Sequence changes in a heavy/light Fv against a cysteine-rich VLP domain-containing protein

The target was a cysteine-rich VLP domain-containing protein from Lachnospiraceae; the sequence used may be a single domain of it. The binder was an antibody Fv, a heavy and a light variable domain, with residues numbered sequentially along each chain. Every structure and binding effect described here was computed, not measured, and would need experimental confirmation.

Target sequence: MPRTEKQGGRICRRCLLYEMAESAEYQNVYAYIEGLDDEIRAPKALYEKRLSCCKSCGMLLSGMCRACGCFVELRAAIAANRCPYEKWQR

Starting Fv, heavy then light: VH: QVQLVQSGAEVKKPGASVKLSCKASGYSFTFYTMHWVRQAPGQSLEWLGWISPFAGVTQYSQKFQDRVTITRDTSARTSYMELSSLRSGDTAVYFCARLYSFTDGSPLDYWGKGTLVTVSS VL: DIQMTQSPDSLAVSLGERATINCKSSQSLNPYGSGYNSLAWYQQKPGQPPKVLIYWASKRASGVPDRFSASGSGTDFTLTISSLQAADVAVYYCHQSLLLPWTFGQGTKVEIK

Co-folded model of the target and the binder:
Amino acid sequence: MPRTEKQGGRICRRCLLYEMAESAEYQNVYAYIEGLDDEIRAPKALYEKRLSCCKSCGMLLSGMCRACGCFVELRAAIAANRCPYEKWQR
Amino acid sequence: QVQLVQSGAEVKKPGASVKLSCKASGYSFTFYTMHWVRQAPGQSLEWLGWISPFAGVTQYSQKFQDRVTITRDTSARTSYMELSSLRSGDTAVYFCARLYSFTDGSPLDYWGKGTLVTVSS
Amino acid sequence: DIQMTQSPDSLAVSLGERATINCKSSQSLNPYGSGYNSLAWYQQKPGQPPKVLIYWASKRASGVPDRFSASGSGTDFTLTISSLQAADVAVYYCHQSLLLPWTFGQGTKVEIK
Repeated sequence: MPRTEKQGGRICRRCLLYEMAESAEYQNVYAYIEGLDDEIRAPKALYEKRLSCCKSCGMLLSGMCRACGCFVELRAAIAANRCPYEKWQR
Repeated sequence: QVQLVQSGAEVKKPGASVKLSCKASGYSFTFYTMHWVRQAPGQSLEWLGWISPFAGVTQYSQKFQDRVTITRDTSARTSYMELSSLRSGDTAVYFCARLYSFTDGSPLDYWGKGTLVTVSS
Repeated sequence: DIQMTQSPDSLAVSLGERATINCKSSQSLNPYGSGYNSLAWYQQKPGQPPKVLIYWASKRASGVPDRFSASGSGTDFTLTISSLQAADVAVYYCHQSLLLPWTFGQGTKVEIK
């Protein structure tokens, strides 16, 4: 159901944001993740497992999930979050 | 300081379209999701959809899916909401609002002042 | 769609007295039993946009006075104003953000008795 607006933007359907390292959003996303409290942050193994799922997911678009509208790295880094397509449990 | 500045009031006839704007300042426009919500006179709030401005990803309420389009211009830090095939029931104040954070259940923390759209013959 | 029902529709309370507003959702807003209920409370004064008071069912937003508190989980939620002030005259909405479309309660108008 998501509609993509391509005005003014580069689209990469299978990229995570770190693969687009020159993006200003890369800096903002990773600064936000580094600032998460340990209590909120997903354990590293969980985070990497979630990202692996997102990397192979058809909803990935330029580092974002089309279902939730979030940068997938950000969403995956927060332990309490869930995948709206249930591609990752927990 | 975060601000969402919305375009001025509109008067439209049934069958027309309206395109409203919401200019953001004081935060990274492309980083946070923007939502559009309307409120008919004397009624509750009704969610229309959101846009994630970095890649232009959107989701719409099913009720409005065939009539609403949310877009953005990242260089202008502005989101737009267009509603087509207007009818008298679309008379409402239309708000833009920013999502607070990326944790599920986060609220809409900054709102524009709203734009009144009046649909009358 | 998740339906959100508030009670009462309107409430008249004397200055300094307690106001209590209830909200019920048609399904659980914390279906996995973990951390957060996807429930927020907004205050709206005439001619103004809504202002968030509470999110995650009970967490007070920044700058919101201590007299506002909220509780509940699952399907039943309560907003309390412990000592009503004139500035608290407004319409209050509960809001779920668990499932699209996001939905609001019908609102509760709070007035000075």

The target site combined helical residues, among them L17, E25, N28, V29, Y32, L74 and R75, with loop residues such as R3, M64, G69, F71, N81 and R82. It therefore offered greasy and aromatic surface flanked by several positive charges. In the starting model, heavy F31 (CDR-H1) lay against N28, V29, Y32, F71 and L74, while heavy F54 (CDR-H2) covered L17, E25, M64 and F71. Heavy D104 (CDR-H3) formed a salt bridge with target R75 and hydrogen bonds at N81 and R82. Heavy T58 (CDR-H2) hydrogen-bonded to R3, and light Y32 and Y36 (CDR-L1) rested on R82 and A80. This Fv was the first baseline.

1. The first mutant carried heavy D104→E and light Y32→N. Heavy D104, in CDR-H3, paired with target R75 and hydrogen-bonded at N81 and R82; light Y32, in CDR-L1, packed against R82. Incorporating both mutations was predicted to reduce affinity, so the baseline stood. Heavy E104 kept the R75 salt bridge and added one to R82, but light N32 made only slight contact with R82 and R90. The smaller, non-aromatic asparagine may have cost packing, though the pair was not separated.

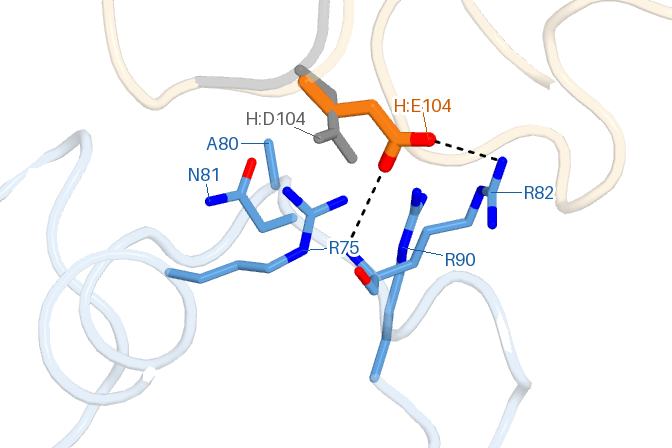
Close-up of heavy D104→E with target residues R75, N81 and R82 among those drawn; the old side chain is gray, the new one orange and the target's residues blue. The close-ups each come from a single predicted structure, whose polar contacts are dashed; some don't hold up in repeat predictions, and the text doesn't count them.

2. The second mutant paired heavy A55→N with heavy T58→W, both in CDR-H2. A55 made faint contact with target E5 and M64, whereas T58 hydrogen-bonded to R3 through both backbone and side chain. Predicted binding strength for this variant seemed lower than for the baseline, which was retained. W58 lost both bonds to R3 and only grazed R66, while N55 made weak contacts with L61, S62 and M64. Heavy S52 also lost its hydrogen bond to the G69 backbone. A bulky ring was probably a poor substitute for a small polar residue at 58.

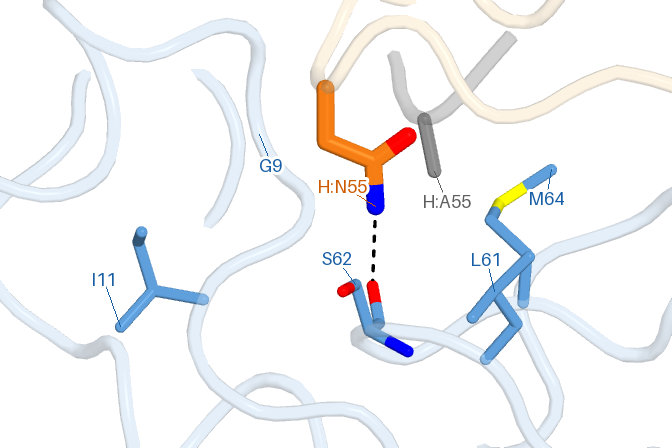
Close-up of heavy A55→N with target residues L61, S62 and M64 among those drawn.

3. The third mutant combined heavy G56→R (CDR-H2), heavy D104→N (CDR-H3) and light Y36→L (CDR-L1). G56 lay loosely near target R3 and E5, D104 held R75, N81 and R82, and Y36 packed on A80. Set against the baseline, the mutant was modelled as far worse and was dropped. The complex could not be placed reliably, so no new contacts can be described. Losing the negative charge opposite R75, and adding a positive one near R3, are plausible causes, but the three mutations were not isolated.

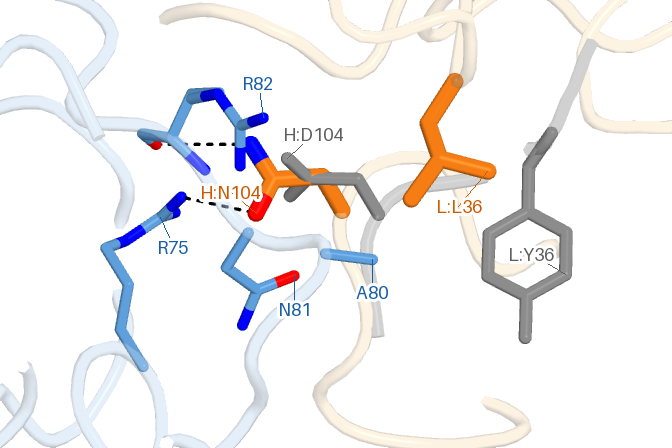
Close-up of heavy D104→N and light Y36→L with target residues R75, A80, N81 and R82.

4. The fourth mutant carried heavy F54→S (CDR-H2) and light Y32→T (CDR-L1). F54 covered target L17, E25, M64 and F71, and light Y32 packed on R82. The expected effect on affinity was detrimental, and the baseline was unchanged. S54 touched only E25, and light T32 had no lasting contact. Heavy T30 also lost its hydrogen bond to E25, and heavy F31 its contact with F71. Both mutations removed an aromatic ring, which probably left greasy target surface less well covered.

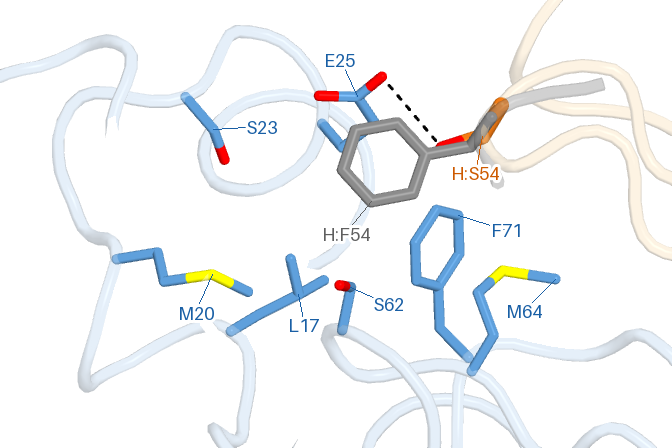
Close-up of heavy F54→S with target residues L17, E25, S62, M64 and F71 among those drawn.

5. The fifth mutant carried heavy F54→Y (CDR-H2) and heavy T103→I (CDR-H3). F54 made the contacts described above, and T103 packed on target I78. The effect of the pair on binding, judged against the baseline, was predicted to be an improvement, and this mutant became the new baseline. Y54 stayed against E25, M64 and F71, gave up L17 and gained a hydrogen bond to the S62 backbone. I103 still packed on I78. Tyrosine may have helped by keeping the ring while adding a polar group, but the contribution of I103 cannot be separated.

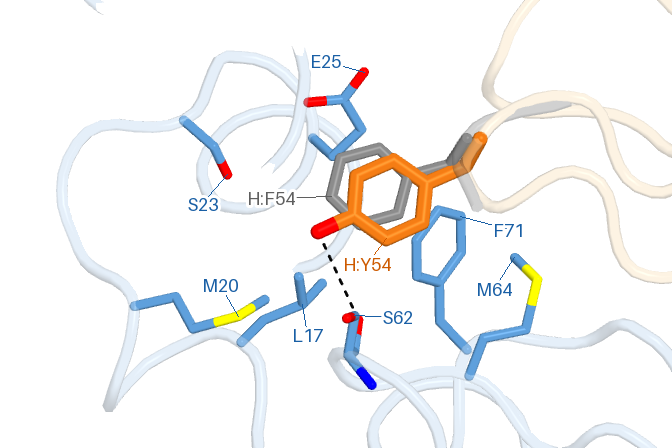
Close-up of heavy F54→Y with target residues L17, E25, S62, M64 and F71 among those drawn.

6. The sixth mutant combined heavy F31→G (CDR-H1), heavy Y54→D (CDR-H2) and heavy S101→Y (CDR-H3). F31 packed on target N28, V29, Y32, F71 and L74; Y54 held E25, M64, F71 and the S62 backbone; S101 lay near Y32. Incorporating the three mutations was predicted to reduce affinity greatly, and the baseline was kept. The model gave no dependable placement. Removing two aromatic side chains, with a negative charge introduced near E25, is a reasonable explanation, though not one assignable to a single position.

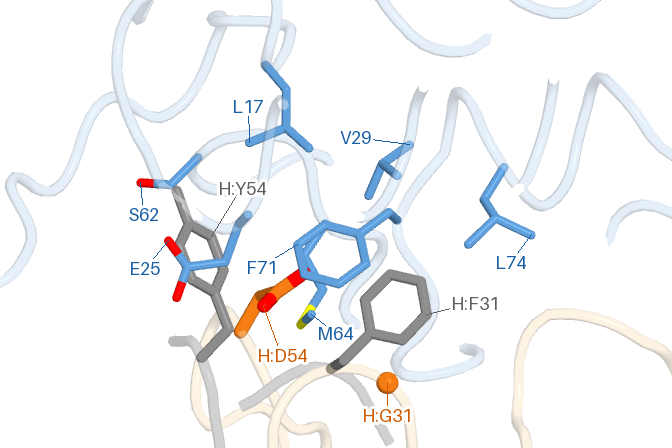
Close-up of heavy Y54→D and heavy F31→G, laid onto the earlier design's pose, with target residues E25, V29, M64, F71 and L74 among those drawn.

7. The seventh mutant carried heavy S28→M (CDR-H1), heavy Y54→F (CDR-H2) and light Y36→F (CDR-L1). S28 lay close to target N28, Y54 made its ring contacts and the S62 backbone bond, and light Y36 packed on A80. Predicted binding strength seemed lower than for the baseline, which remained in place. M28 packed on N28 and F54 regained L17, but the bond to S62 was gone and light F36 met A80 only weakly. The missing tyrosine hydroxyl at 54 may have mattered more than the added greasy contact.

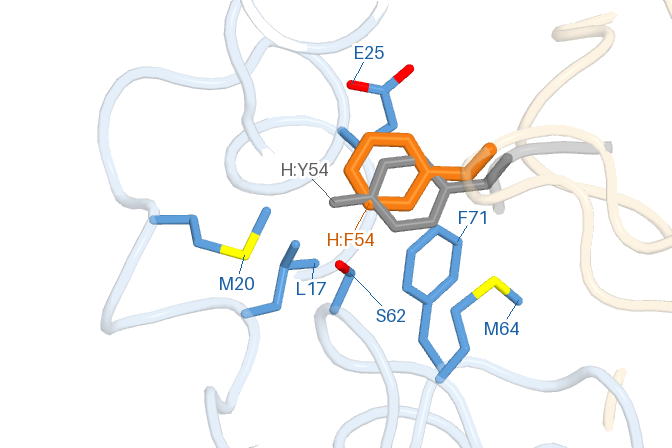
Close-up of heavy Y54→F with target residues L17, E25, S62, M64 and F71 among those drawn.

8. The eighth mutant joined heavy F31→I (CDR-H1) to heavy S52→G and heavy Y54→F (both CDR-H2). F31 spanned target N28, V29, Y32, F71 and L74; S52 packed on M64 and G69 and hydrogen-bonded to the G69 backbone; Y54 was as before. Measured against the baseline, this mutant was modelled as worse and was not adopted. I31 reached only V29, G52 made slight contacts, F54 lacked the S62 bond, and the whole binder shifted. Loss of side-chain size and polarity fits the result, without singling out one mutation.

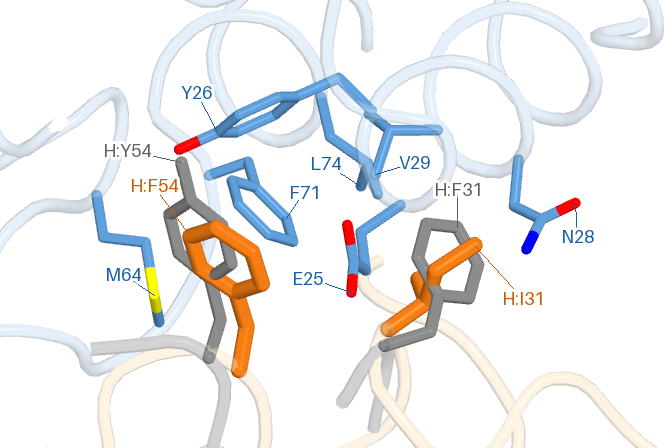
Close-up of heavy Y54→F and heavy F31→I with target residues E25, N28, V29, M64, F71 and L74 among those drawn.

9. The ninth mutant changed only heavy T33→F, in CDR-H1, where the threonine came just within reach of target G69. The expected effect on affinity was detrimental, so the baseline held. F33 packed on G69 and C70, and heavy F102 also gained C70. However, heavy Y54 lost its hydrogen bond to the S62 backbone. That loss may have outweighed the added aromatic contact.

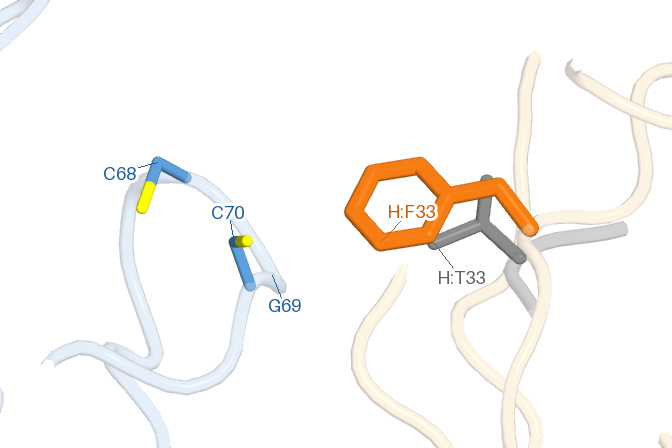
Close-up of heavy T33→F with target residues C68, G69 and C70.

10. The tenth mutant changed only heavy D104→R, in CDR-H3. D104 formed the salt bridge with target R75, packed on N81, and hydrogen-bonded to N81 and to the R82 backbone. The effect on binding, judged against the baseline, was predicted to be a large reduction, and the baseline was retained. No trustworthy complex emerged. Arginine would place positive charge beside target R75 and R82, so repulsion is a likely reason.

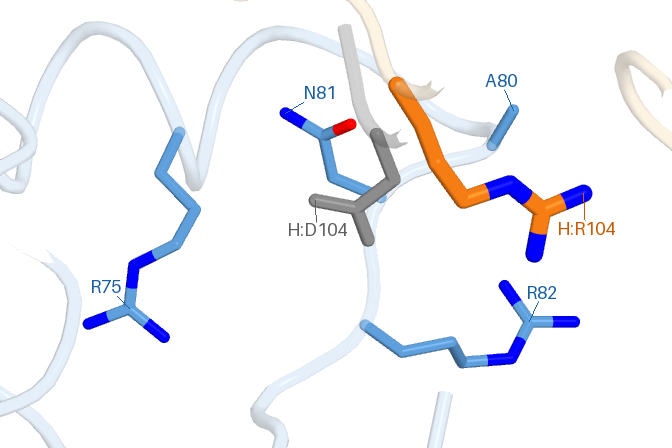
Close-up of heavy D104→R with target residues R75, A80, N81 and R82.

11. The eleventh mutant carried light Y32→N and light Y36→W, both in CDR-L1. In the current baseline, light Y32 packed on target R82 and hydrogen-bonded to E86, while light Y36 packed on A80. Incorporating the pair was predicted to reduce affinity, and neither mutation was carried forward. W36 still packed on A80, but N32 had only a weak contact with R82 and no bond to E86. Loss of the tyrosine at light 32 is the likelier cause, although the two were tested together.

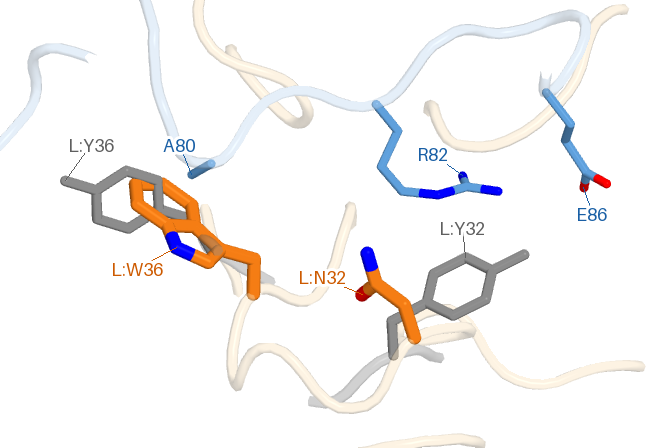
Close-up of light Y32→N and light Y36→W with target residues A80, R82 and E86.

12. The twelfth mutant changed only heavy Y54→I, in CDR-H2. Y54 packed on target E25, M64 and F71 and hydrogen-bonded to the S62 backbone. Predicted binding strength seemed far lower than for the baseline, which stood. I54 kept E25 and F71 but lost M64 and the S62 bond, and heavy V57 lost R66. Isoleucine is greasy but has neither ring nor hydroxyl, which probably explains much of the drop.

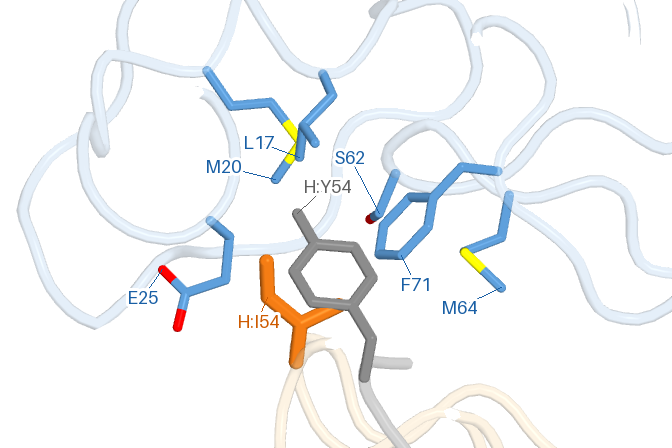
Close-up of heavy Y54→I with target residues L17, E25, S62, M64 and F71 among those drawn.

13. The thirteenth mutant changed only heavy A55→L, in CDR-H2, where the alanine made faint contact with target L61 and M64. Compared with the baseline, it was modelled as better and became the new baseline. L55 packed on K6, L61 and M64 and formed a backbone-to-backbone hydrogen bond with E5. Heavy Y54 also reached K6, and framework residue R72 hydrogen-bonded to the E5 backbone and to Q7. A larger greasy side chain probably suited L61 and M64 better than alanine did.

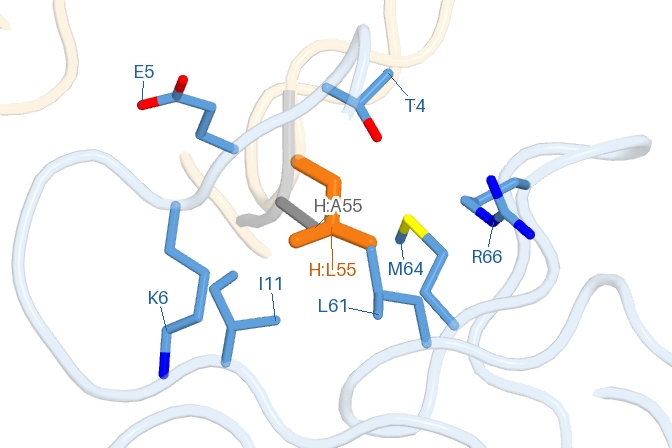
Close-up of heavy A55→L with target residues E5, K6, L61 and M64 among those drawn.

14. The fourteenth mutant combined heavy L55→F and heavy V57→W (CDR-H2) with heavy F102→M (CDR-H3). L55 held target E5, K6, L61 and M64; V57 packed on R66 and G69; F102 packed on Y32 and L74, with a backbone hydrogen bond to N81. The expected effect on affinity was strongly detrimental, and the baseline was kept. F55 reached I11, L61, S62 and M64, and W57 touched L61, M64, C65 and R66. M102 kept L74 and the N81 bond but lost Y32. The bond to E5 also disappeared. The new contacts alone do not explain so large a drop; crowding by the two bulky rings is possible.

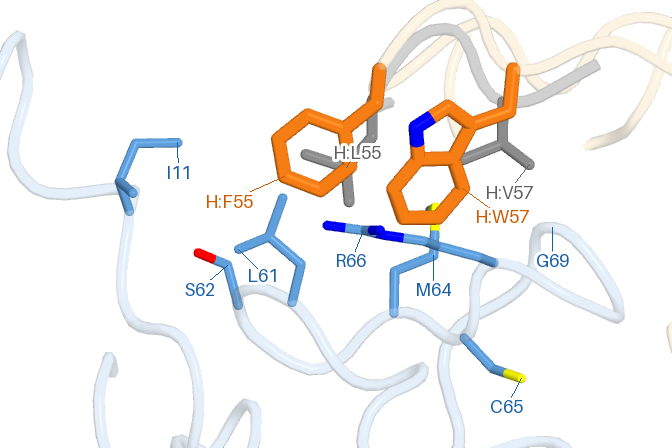
Close-up of heavy L55→F and heavy V57→W with target residues I11, L61, M64, R66 and G69 among those drawn.

15. The fifteenth mutant carried heavy L55→H and heavy V57→N (CDR-H2) with heavy D104→Q (CDR-H3). The baseline residues held E5, K6, L61 and M64; R66 and G69; and R75, N81 and R82, respectively. The effect on binding, judged against the baseline, was predicted to be a large reduction, and the mutant was discarded. The computed complex was too uncertain to read contacts from. Glutamine lacks the charge needed to pair with R75, while the other two mutations replaced greasy side chains with polar ones; their shares are unresolved.

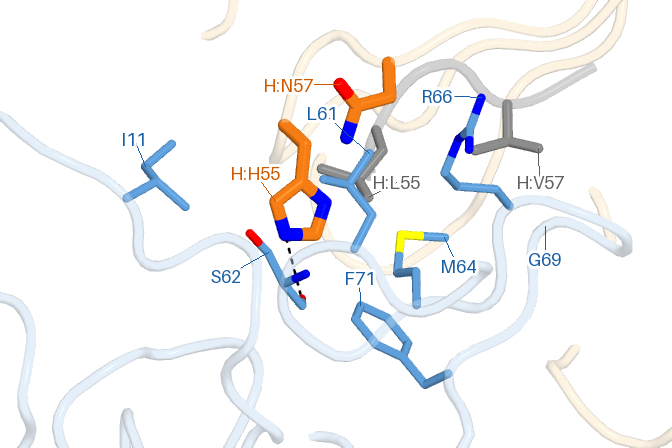
Close-up of heavy L55→H and heavy V57→N with target residues L61, M64, R66 and G69 among those drawn.

16. The sixteenth mutant combined heavy T33→F (CDR-H1), heavy S101→N (CDR-H3) and light L100→H (CDR-L3). T33 barely met target G69, S101 lay near Y32, and light L100 had no lasting target contact. Incorporating the three mutations was predicted to boost affinity, and the mutant became the new baseline. F33 packed on G69 and C70, N101 packed on Y32, and light H100 remained without steady contact. The added contacts at 33 and 101 may have contributed. F33 alone had been predicted to weaken an earlier baseline that still had A55, so its value may depend on its surroundings.

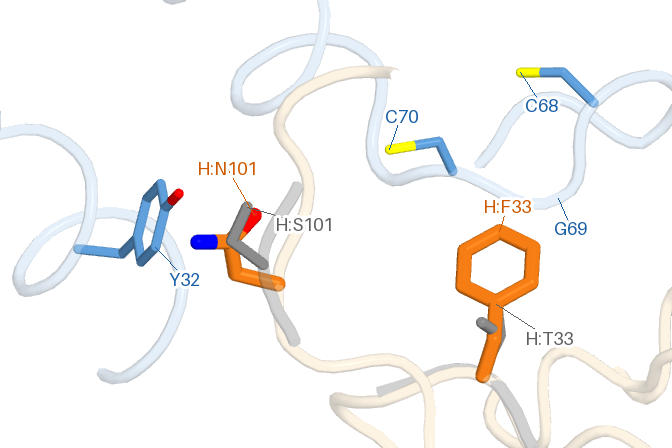
Close-up of heavy T33→F and heavy S101→N with target residues Y32, C68, G69 and C70.

The sixteenth mutant was the best design overall, with predicted binding far stronger than that of the starting Fv.

Final Fv, heavy then light: VH: QVQLVQSGAEVKKPGASVKLSCKASGYSFTFYFMHWVRQAPGQSLEWLGWISPYLGVTQYSQKFQDRVTITRDTSARTSYMELSSLRSGDTAVYFCARLYNFIDGSPLDYWGKGTLVTVSS VL: DIQMTQSPDSLAVSLGERATINCKSSQSLNPYGSGYNSLAWYQQKPGQPPKVLIYWASKRASGVPDRFSASGSGTDFTLTISSLQAADVAVYYCHQSLLHPWTFGQGTKVEIK

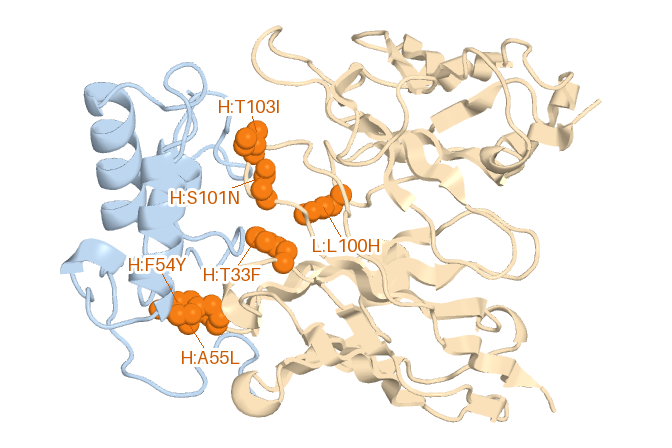
The whole final complex, with the target pale blue, the binder pale orange and the side chains that differ from the start shown as orange spheres.

The predictions favored a binder that lays aromatic and greasy heavy-chain side chains over the target's hydrophobic surface and sets an acid against its arginines. At heavy 54, an aromatic residue able to hydrogen-bond suited E25, M64, F71 and the S62 backbone. Isoleucine alone was strongly disfavored there, while serine, aspartate and phenylalanine appeared only in weaker combinations. At heavy 55, leucine was favored over alanine on its own; asparagine, histidine and phenylalanine each fell in losing combinations.

Heavy 104 called for a negative charge near R75 and R82. Arginine alone was strongly disfavored, and the uncharged asparagine and glutamine accompanied large predicted losses. Glutamate kept the charge, but its own effect was never separated from that of light Y32→N.

Other lessons are less certain. Phenylalanine at heavy 31 is worth keeping for its broad contact with N28, V29, Y32, F71 and L74, since glycine and isoleucine both appeared in losing mutants. Tyrosine at light 32 is likewise the safer choice beside R82. Phenylalanine at heavy 33 was favored only alongside other changes, and isoleucine at heavy 103 only together with Y54. In the final model the target's N-terminal segment was held by heavy L55, R72 and T74, making E5 and Q7 useful anchor points. The changes to avoid are positive charge at heavy 104, loss of the ring at heavy 54, and bulky or polar replacements at heavy 55 and 57, where the evidence comes from combined mutations.